A methionine on a helix of Escherichia coli large ribosomal subunit protein uL1 lies amid prolines, glycines and a few charged side chains, and this patch was the site for a helical minibinder of 63 residues. All structures and binding effects described here were inferred by computation, and none was measured.

Target sequence: AKLTKRMRVIREKVDATKQYDINEAIALLKELATAKFVESVDVAVNLGIDARKSDQNVRGATVLPHGTGRSVRVAVFTQGANAEAAKAAGAELVGMEDLADQIKKGEMNFDVVIASPDAMRVVGQLGQVLGPRGLMPNPKVGTVTPNVAEAVKNAKAGQVRYRNDKNGIIHTTIGKVDFDADKLKENLEALLVALKKAKPTQAKGVYIKKVSISTTMGAGVAVDQAGLSASVN

Starting binder sequence: DELRRKMEQLERWIEIFREIIREVRRERGHGSEFARYFIEILEELIEEFQEILEELRREAEEQ

This is the structural model for those sequences.
């Protein structure tokens, strides 16, 4: 097949058979980032799991030490004193039935939905709206909690959520291409630690099979795990 | 006291989640995967809160 101009440059500079040291991989991504806007740095982690079995699915959240570089808009379903605390923590939208009505009308000006336990009846009414968008609050990722203020702070601080796809691959972001290389490395290491802690007991063999990083518009670059300090306390 | 108040709050939330699950199941005539997913979320919350409740009961007995 005929390669695009961008793909020709990538083929000339990226050895598809090589696993790059993390610093080399980051430098390569920065060199190949040609978009007019600051691109995200995304990661794909191939896990040694059987994604068809529900007890081997991997889902969770972790806070990246240097954030994602992305501004996060937070909607909170709660009431009473928690509503004031959520607003003070930086939530853009706070409410109960009134917020649910706005969402039913199609007002979706948020990226994360958090709920206190007492609000879950209201949130349940929105399953058909929030579910397809992956916005349903879930205790496994910390978005259903009595401490909504802490959840808002975590979301604002750069918490990333992760869930394997049907092929057993975790896709998430670790920052922006203009982050210092050491910040991207530390974010990646934090994600890998979280994934190792989340390993299903039923998973057999090599758990983290492959780590690749890419920019939004670029191809993936395979990373040599040996240079990463994922097992360090 | 504070410990007893926390335990009562957890018990109330567990009861509310069970009520919600029953309500959603009664409406399953339109049975969507999102209704099932929501029930799974509530079941996970009940398990987490029951574990916390058992820990608090053990602490209360040790006082």
């Amino acid at each position: 097949a005929k390669l695009t101009k961008r793909m020709r440059v990538i083929r000339e500079k990226v050895d598809a058979t090589k696993q790059y040291d993390i610093n080399e991989a980051i430098a390569l991504l920065k060199e190949l980032a040609t978009a007019k806007f600051v691109e995200s740095v995304d990661v794909a982690v191939n896990l040694g799991i059987d994604a068809r079995k529900s007890d081997q699915n991997v889902r969770g959240a972790t806070v990246l030490p240097h954030g994602t570089g992305r501004s996060v808009r937070v909607a909170v379903f709660t009431q009473g004193a928690n509503a004031e605390a959520a607003k003070a923590a930086g939530a853009e939208l706070v409410g109960m039935e009134d917020l649910a009505d706005q969402i039913k009308k199609g007002e979706m000006n948020f990226d994360v939905v958090i709920a206190s336990p007492d609000a879950m009846r209201v949130v349940g009414q929105l399953g058909q709206v929030l579910g397809p968008r992956g916005l349903m609050p879930n205790p496994k990722v910390g978005t259903v909690t009595p401490n909504v203020a802490e959840a808002v702070k975590n979301a604002k601080a750069g918490q990333v959520r992760y869930r394997n796809d049907k092929n057993g691959i975790i896709h998430t972001t670790i920052g922006k291409v203009d982050f210092d290389a050491d910040k991207l490395k530390e974010n990646l290491e934090a994600l890998l630690v979280a994934l190792k802690k989340a390993k299903p007991t039923q998973a057999k063999g090599v758990y983290i099979k492959k780590v690749s990083i890419s920019t939004t518009m670029g191809a993936g670059v395979a990373v040599d795990q040996a240079g990463l300090s994922a097992s360090v306390n | 006291d504070e410990l007893r108040r926390k335990m009562e709050q957890l018990e109330r939330w567990i009861e509310i989640f069970r009520e919600i699950i029953r309500e959603v199941r009664r409406e399953r005539g339109h049975g969507s995967e999102f209704a099932r997913y929501f029930i799974e979320i509530l079941e996970e919350l009940i398990e987490e809160f029951q574990e916390i409740l058992e820990e608090l009961r053990r602490e209360a007995e040790e006082q």

In the starting model, that methionine, target M120, touched F17 on the binder's first helix and F38 and L42 on its second. Binder E19 and E23 formed salt bridges with the neighbouring target R121.

The first round made the substitution E44D in the binder's second helix, and predicted affinity was higher. Glutamate had only rested against target K140, whereas aspartate formed a salt bridge with it. Both carry the same charge, so the shorter side chain may simply have fitted better beside the lysine. This design became the current lead.

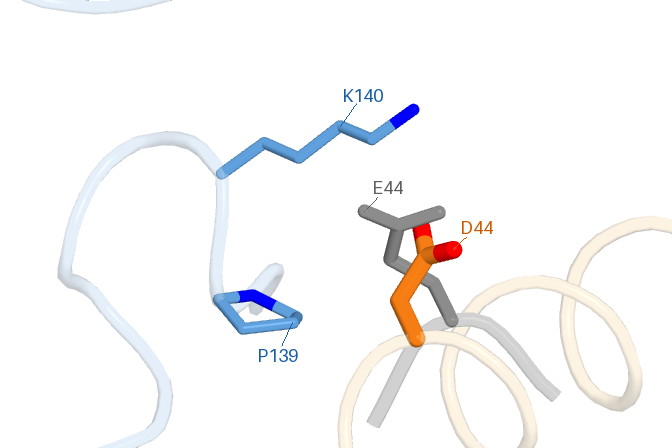
E44D is shown near target P139 and K140, with the old side chain in gray, the new one in orange and target residues in blue. In every panel, a dashed line is a polar contact in that particular model; some don't hold up in repeat predictions, and the text doesn't count them.

E48M, a turn further along, left predicted affinity about the same. Methionine settled against target P139, which glutamate had only grazed, while binder Y37 switched its hydrogen bond from target R59 to R163. The added nonpolar contact brought no net benefit, and E48 stayed.

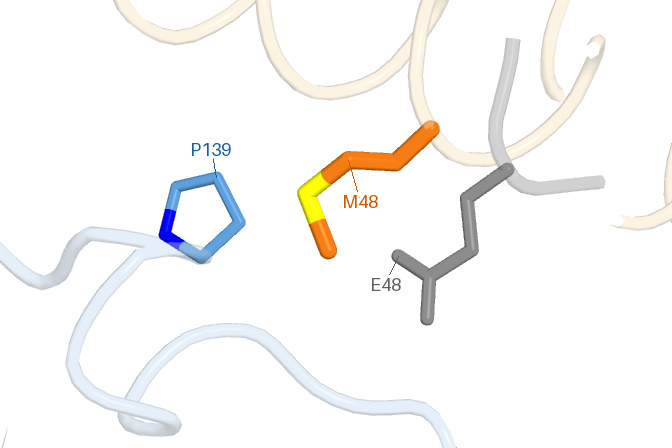
E48M is shown beside target P139.

Round three tried M7I in the first helix, with no real change in predicted affinity. Neither side chain made lasting contact with the target. Binder F34 lost its contact with target Q128, and binder Y37 its hydrogen bond to target R59, apparently at little cost. The substitution was set aside.

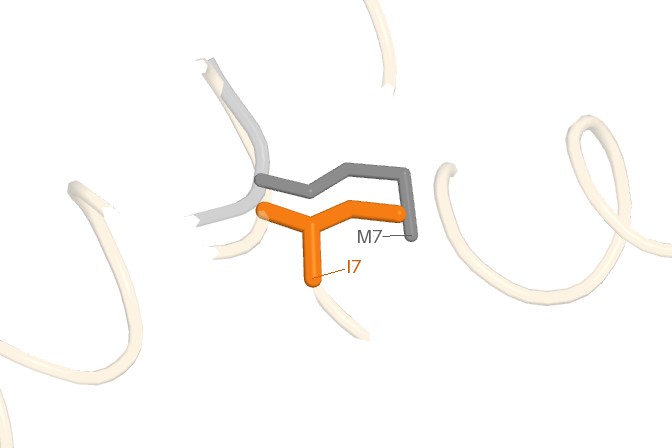
M7I is shown with no target residue near enough to draw.

With Y37D in the second helix, predicted affinity again held level. Tyrosine had hydrogen-bonded to target R59 and N138 and leaned on R59 and M136, and aspartate kept none of this. A well-connected residue can evidently contribute less than its contacts suggest. The current lead retained Y37.

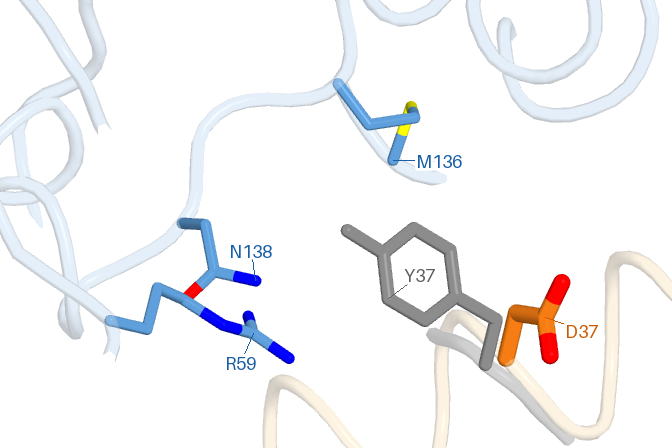
Y37D is shown with target R59, M136 and N138.

The combination I20L/F34M/Y37D lowered predicted affinity and was dropped. Binder L20 still touched target R121, but binder M34 reached only target G127 and Q128, giving up the ring's contacts with G131 and P132. Binder D37 was again disengaged, and binder L42 parted from target M120. Since Y37D alone had been tolerated, the cost probably came from the other substitutions or from their combination with it.

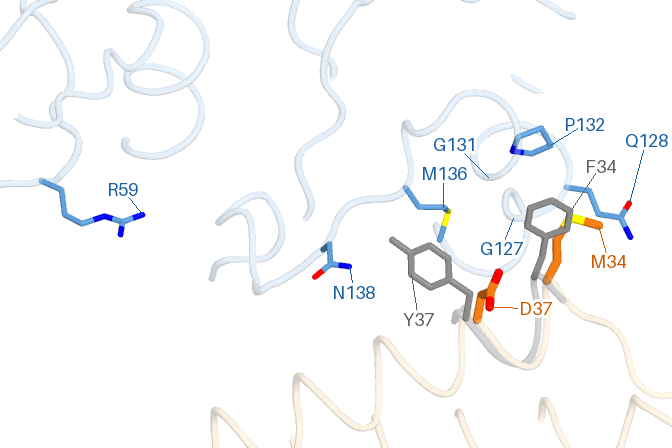
F34M and Y37D are shown with target R59, G127, Q128, G131, P132, M136 and N138.

In round six, L45V gave far lower predicted affinity. Leucine had reached from the second helix to target P139 and V144; with valine, the binder could not be placed reliably, so there were no new contacts to interpret. Valine is shorter and less favourable in helices, and either property could have undermined this nonpolar junction. L45 was kept.

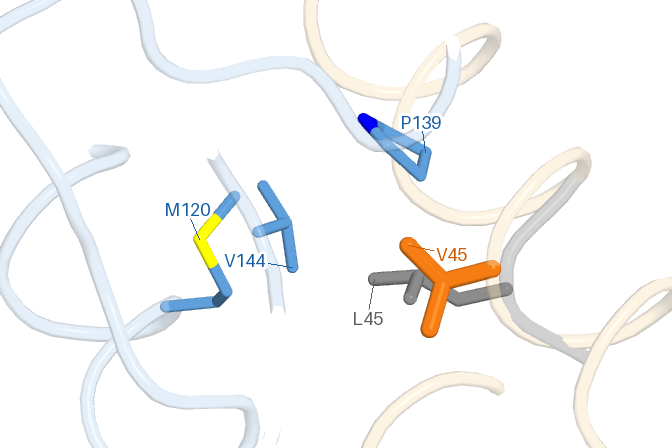
L45V is shown with target M120, P139 and V144.

Next came F17V in the first helix, and predicted affinity rose. Phenylalanine had lain against target P117 and M120, while valine only brushed P117. However, binder W13, I16 and I20 all gained contact with target D118, as binder F34 withdrew from target Q128, G131 and P132. Removing the bulky ring may have let the first helix settle closer. The variant became the current lead.

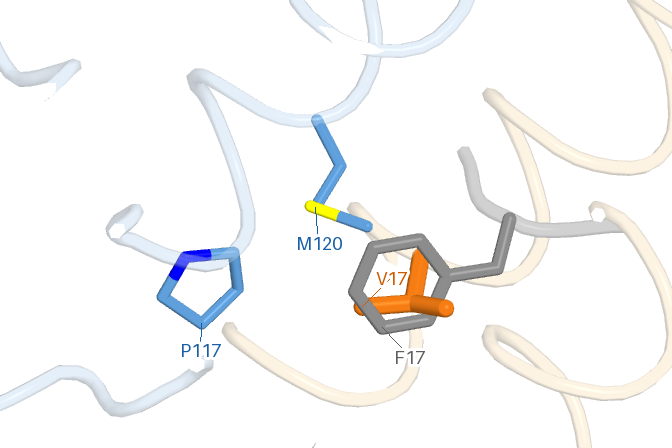
F17V is shown with target P117 and M120.

Round eight introduced L3I/F49L/I52M, which raised predicted affinity and was carried forward whole. Binder position 3 remained away from the interface. On the second helix, L49 preserved phenylalanine's contacts with target P117 and P146, and binder M52 reached target P146, which isoleucine had not. Binder I20 lost touch with target D118. Extra cover for the proline's nonpolar ring is a plausible explanation, although no substitution was tested separately.

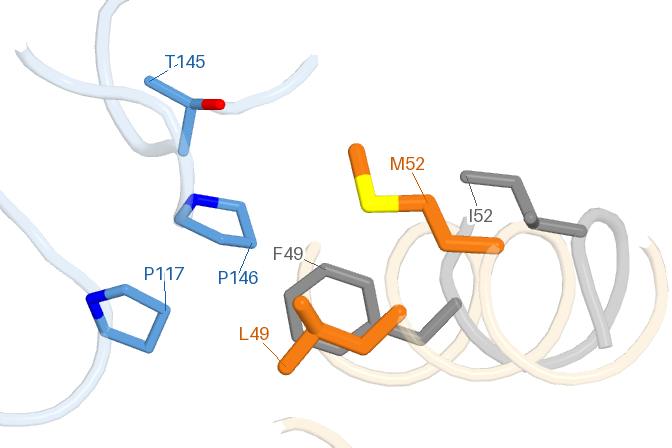
F49L and I52M are shown with target P117, T145 and P146.

Predicted affinity was essentially unchanged by I16L. Either isomer lay against target D118 from the first helix, and new contacts from binder I41 and E48 to target P139 brought no evident advantage. The current lead kept I16.

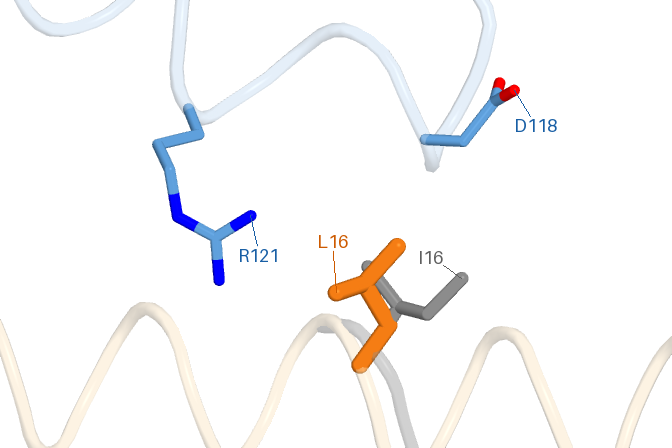
I16L is shown with target D118 and R121.

W13Y, in round ten, made predicted affinity slightly higher. Tyrosine held the same contacts with target P117, D118 and P146 as tryptophan and added a hydrogen bond to target N82. That bond or the fit of the smaller ring could account for the modest gain. Y13 joined the first helix of the current lead.

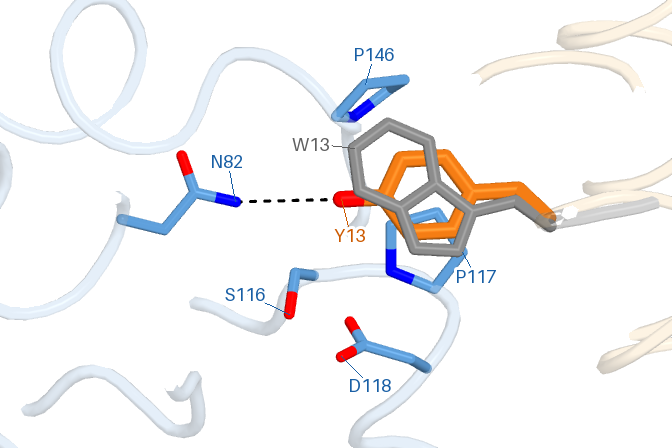
W13Y is shown with target N82, S116, P117, D118 and P146.

The following round tested I16H and found similar predicted affinity. Histidine kept isoleucine's contact with target D118 and hydrogen-bonded to its backbone, while binder R28 bonded to the backbone of target G124. Interface hydrogen bonds replace bonds to water, which may be why these brought no gain. Histidine was not adopted.

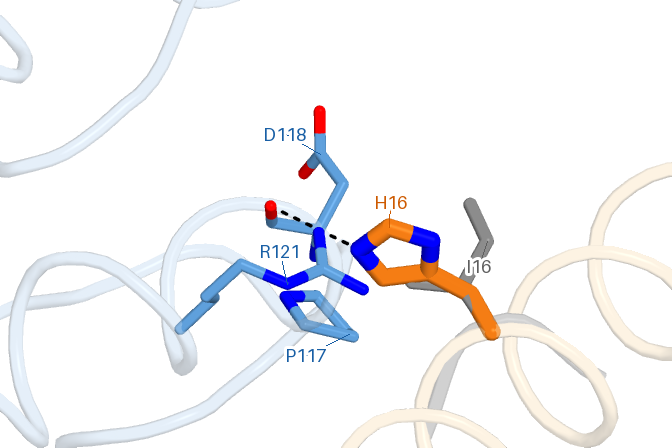
I16H is shown with target P117, D118 and R121.

Predicted affinity fell with Y13R. Arginine still touched target P117 and P146 but lost the hydrogen bond to N82 and the contact with D118, and binder F34 left target M136. A flexible, charged chain probably suited this proline surface less well than a ring, and tyrosine stayed.

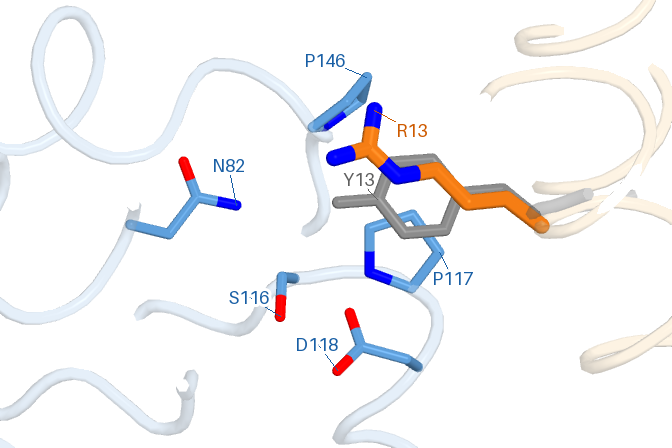
Y13R is shown with target N82, S116, P117, D118 and P146.

At the same position, Y13H roughly matched the current lead in predicted affinity. Like arginine, histidine touched only target P117 and P146, so the missing bond to target N82 could hardly explain arginine's result alone. Taken together, the variants suggested that an aromatic ring mattered more than that bond. Y13 remained in place.

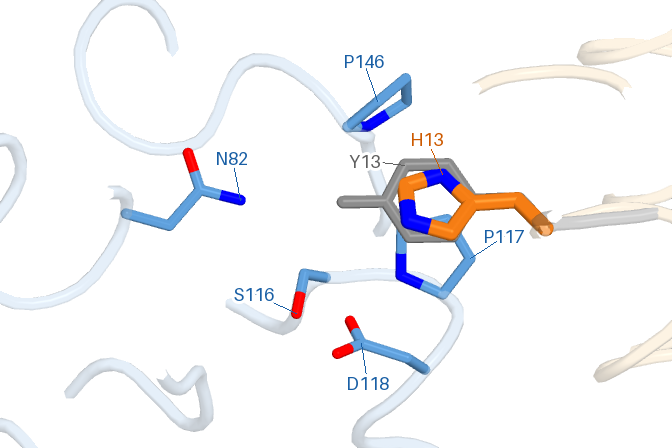
Y13H is shown with target N82, S116, P117, D118 and P146.

Round fourteen, L10F, made little difference to predicted affinity. Leucine on the first helix already met target P146, and the larger phenylalanine found no additional partner, so it was not retained.

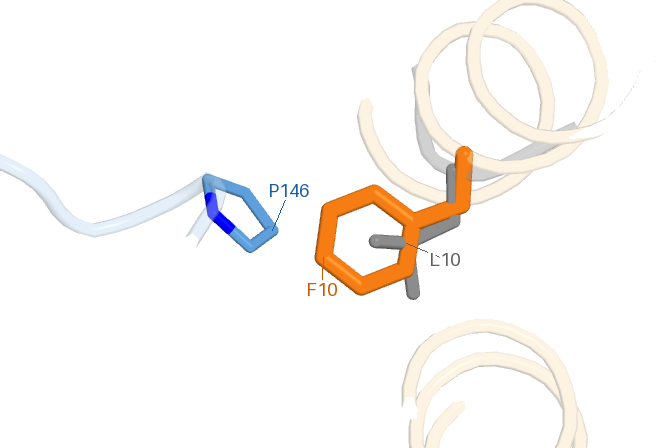
L10F is shown beside target P146.

V17A/Y37D/M52E also left predicted affinity about where it was. None of the new side chains engaged the target, ending their predecessors' respective contacts with target P117, R59 and P146. Binder F34 lost target M136, and binder L49 lost target P117. In exchange, binder E19 formed a salt bridge with target R121 and binder E48 met target P139. Gains may have offset losses, or the lost contacts may have mattered little. The current lead stood.

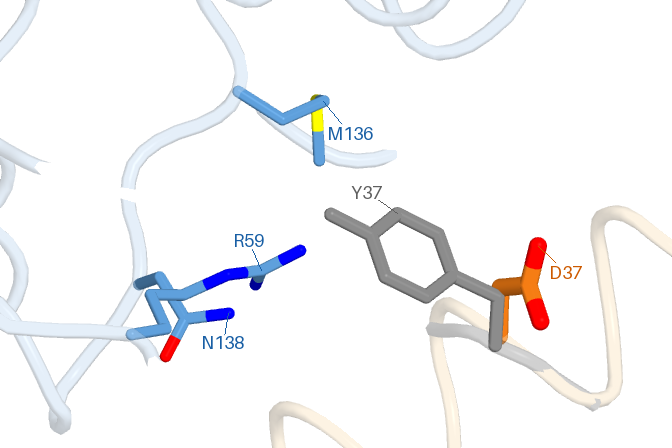
Y37D is shown with target R59, M136 and N138.

For I20G/F34Y/Y37E, predicted affinity was lower. Glycine gave up isoleucine's contacts with target M120 and R121, and binder E23 lost its salt bridge to that arginine. Binder Y34 kept target G127 but traded M136 for Q128, while binder E37 failed to engage target R59 despite their opposite charges. Glycine removes nonpolar surface and tends to loosen helices, making it a reasonable suspect, but its effect was not isolated. The set was discarded.

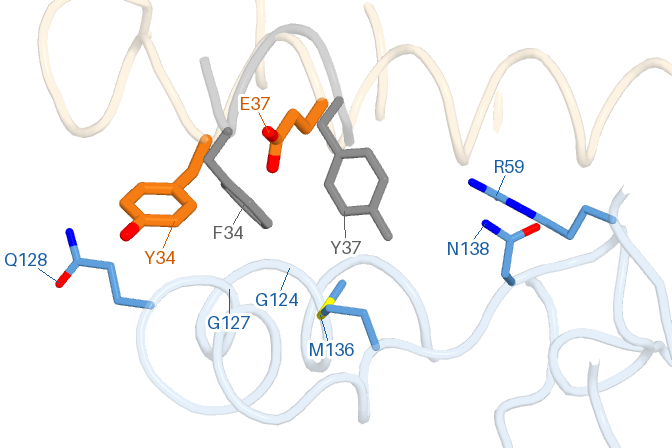
F34Y and Y37E are shown with target R59, G124, G127, Q128, M136 and N138.

D44Y, in round seventeen, produced no appreciable shift in predicted affinity. The salt bridge to target K140 vanished, but tyrosine lay against both that lysine and target P139. Binder E48 also reached target P139, and binder R28 hydrogen-bonded to the backbone of target G124. These contacts may have compensated for the lost charge pair. D44 was kept.

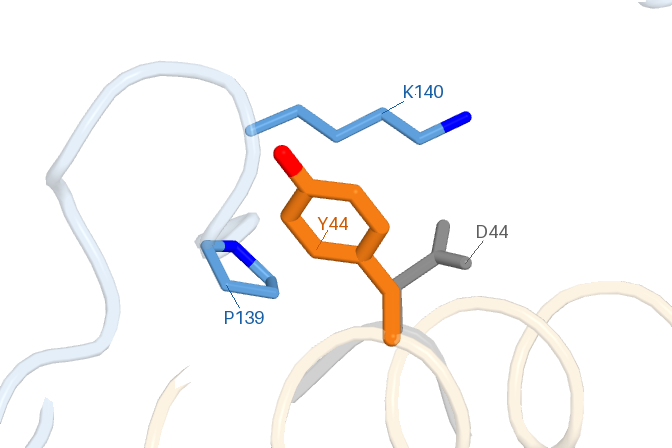
D44Y is shown with target P139 and K140.

After Y37N, predicted affinity was much as before. Asparagine lost tyrosine's hold on target R59, binder I41 replaced binder F34 against target M136, and F34 picked up target Q128. This reinforced the inference that the contact with target R59 was dispensable, but the substitution was not taken forward.

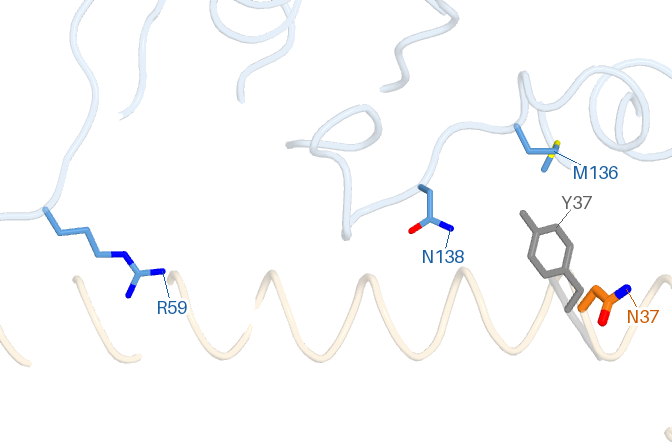
Y37N is shown with target R59, M136 and N138.

I20L on its own left predicted affinity steady and was not adopted. Leucine covered target M120 and R121 just as isoleucine had. With I20L and Y37D each tolerated singly, the loss in round five pointed toward F34M or a combined effect, though the current lead had changed in the meantime.

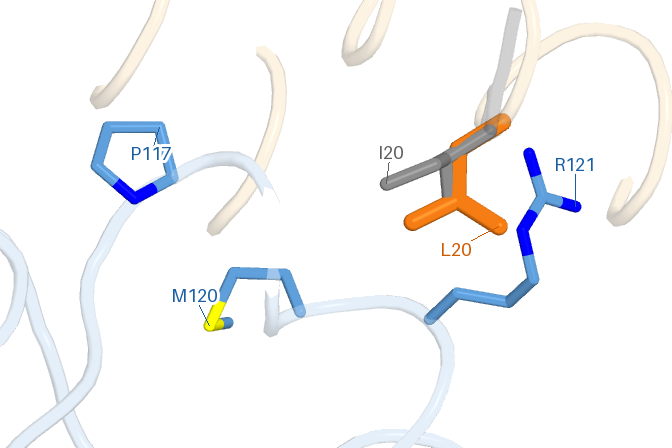
I20L is shown with target P117, M120 and R121.

The best design overall was the one reached in round ten, carrying L3I/W13Y/F17V/E44D/F49L/I52M. Its predicted affinity was far higher than that of the starting binder, and its interface was modelled with confidence.

Final binder sequence: DEIRRKMEQLERYIEIVREIIREVRRERGHGSEFARYFIEILEDLIEELQEMLEELRREAEEQ

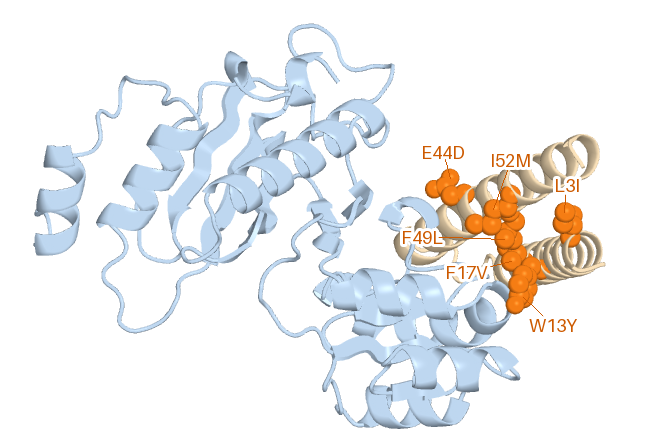
The final complex is shown with the target in pale blue, the binder in pale orange and side chains that differ from the start as orange spheres.

For this target, the predictions favoured well-fitted nonpolar cover over its methionine and prolines. The clearest preference was for leucine at binder position 45, against target P117, P139 and V144. Binder position 13 did best with an aromatic ring over target P117 and P146, and binder position 17 with a smaller side chain than phenylalanine, such as valine. Binder L10, L49 and M52 also surrounded target P146, although their individual contributions remained unclear. Target M120 was covered by isoleucine or leucine at binder position 20, along with binder F38 and L42, which were never varied.

Among the polar contacts, binder E23 paired with target R121, and aspartate or tyrosine at binder position 44 suited target K140, while binder positions 16 and 37 tolerated varied chemistry. The predictions argued against valine at binder position 45, arginine at 13, and the combinations that altered 20, 34 and 37 together. Added hydrogen bonds did not reliably raise predicted affinity, and side-chain size and shape near the target's prolines appeared to matter more.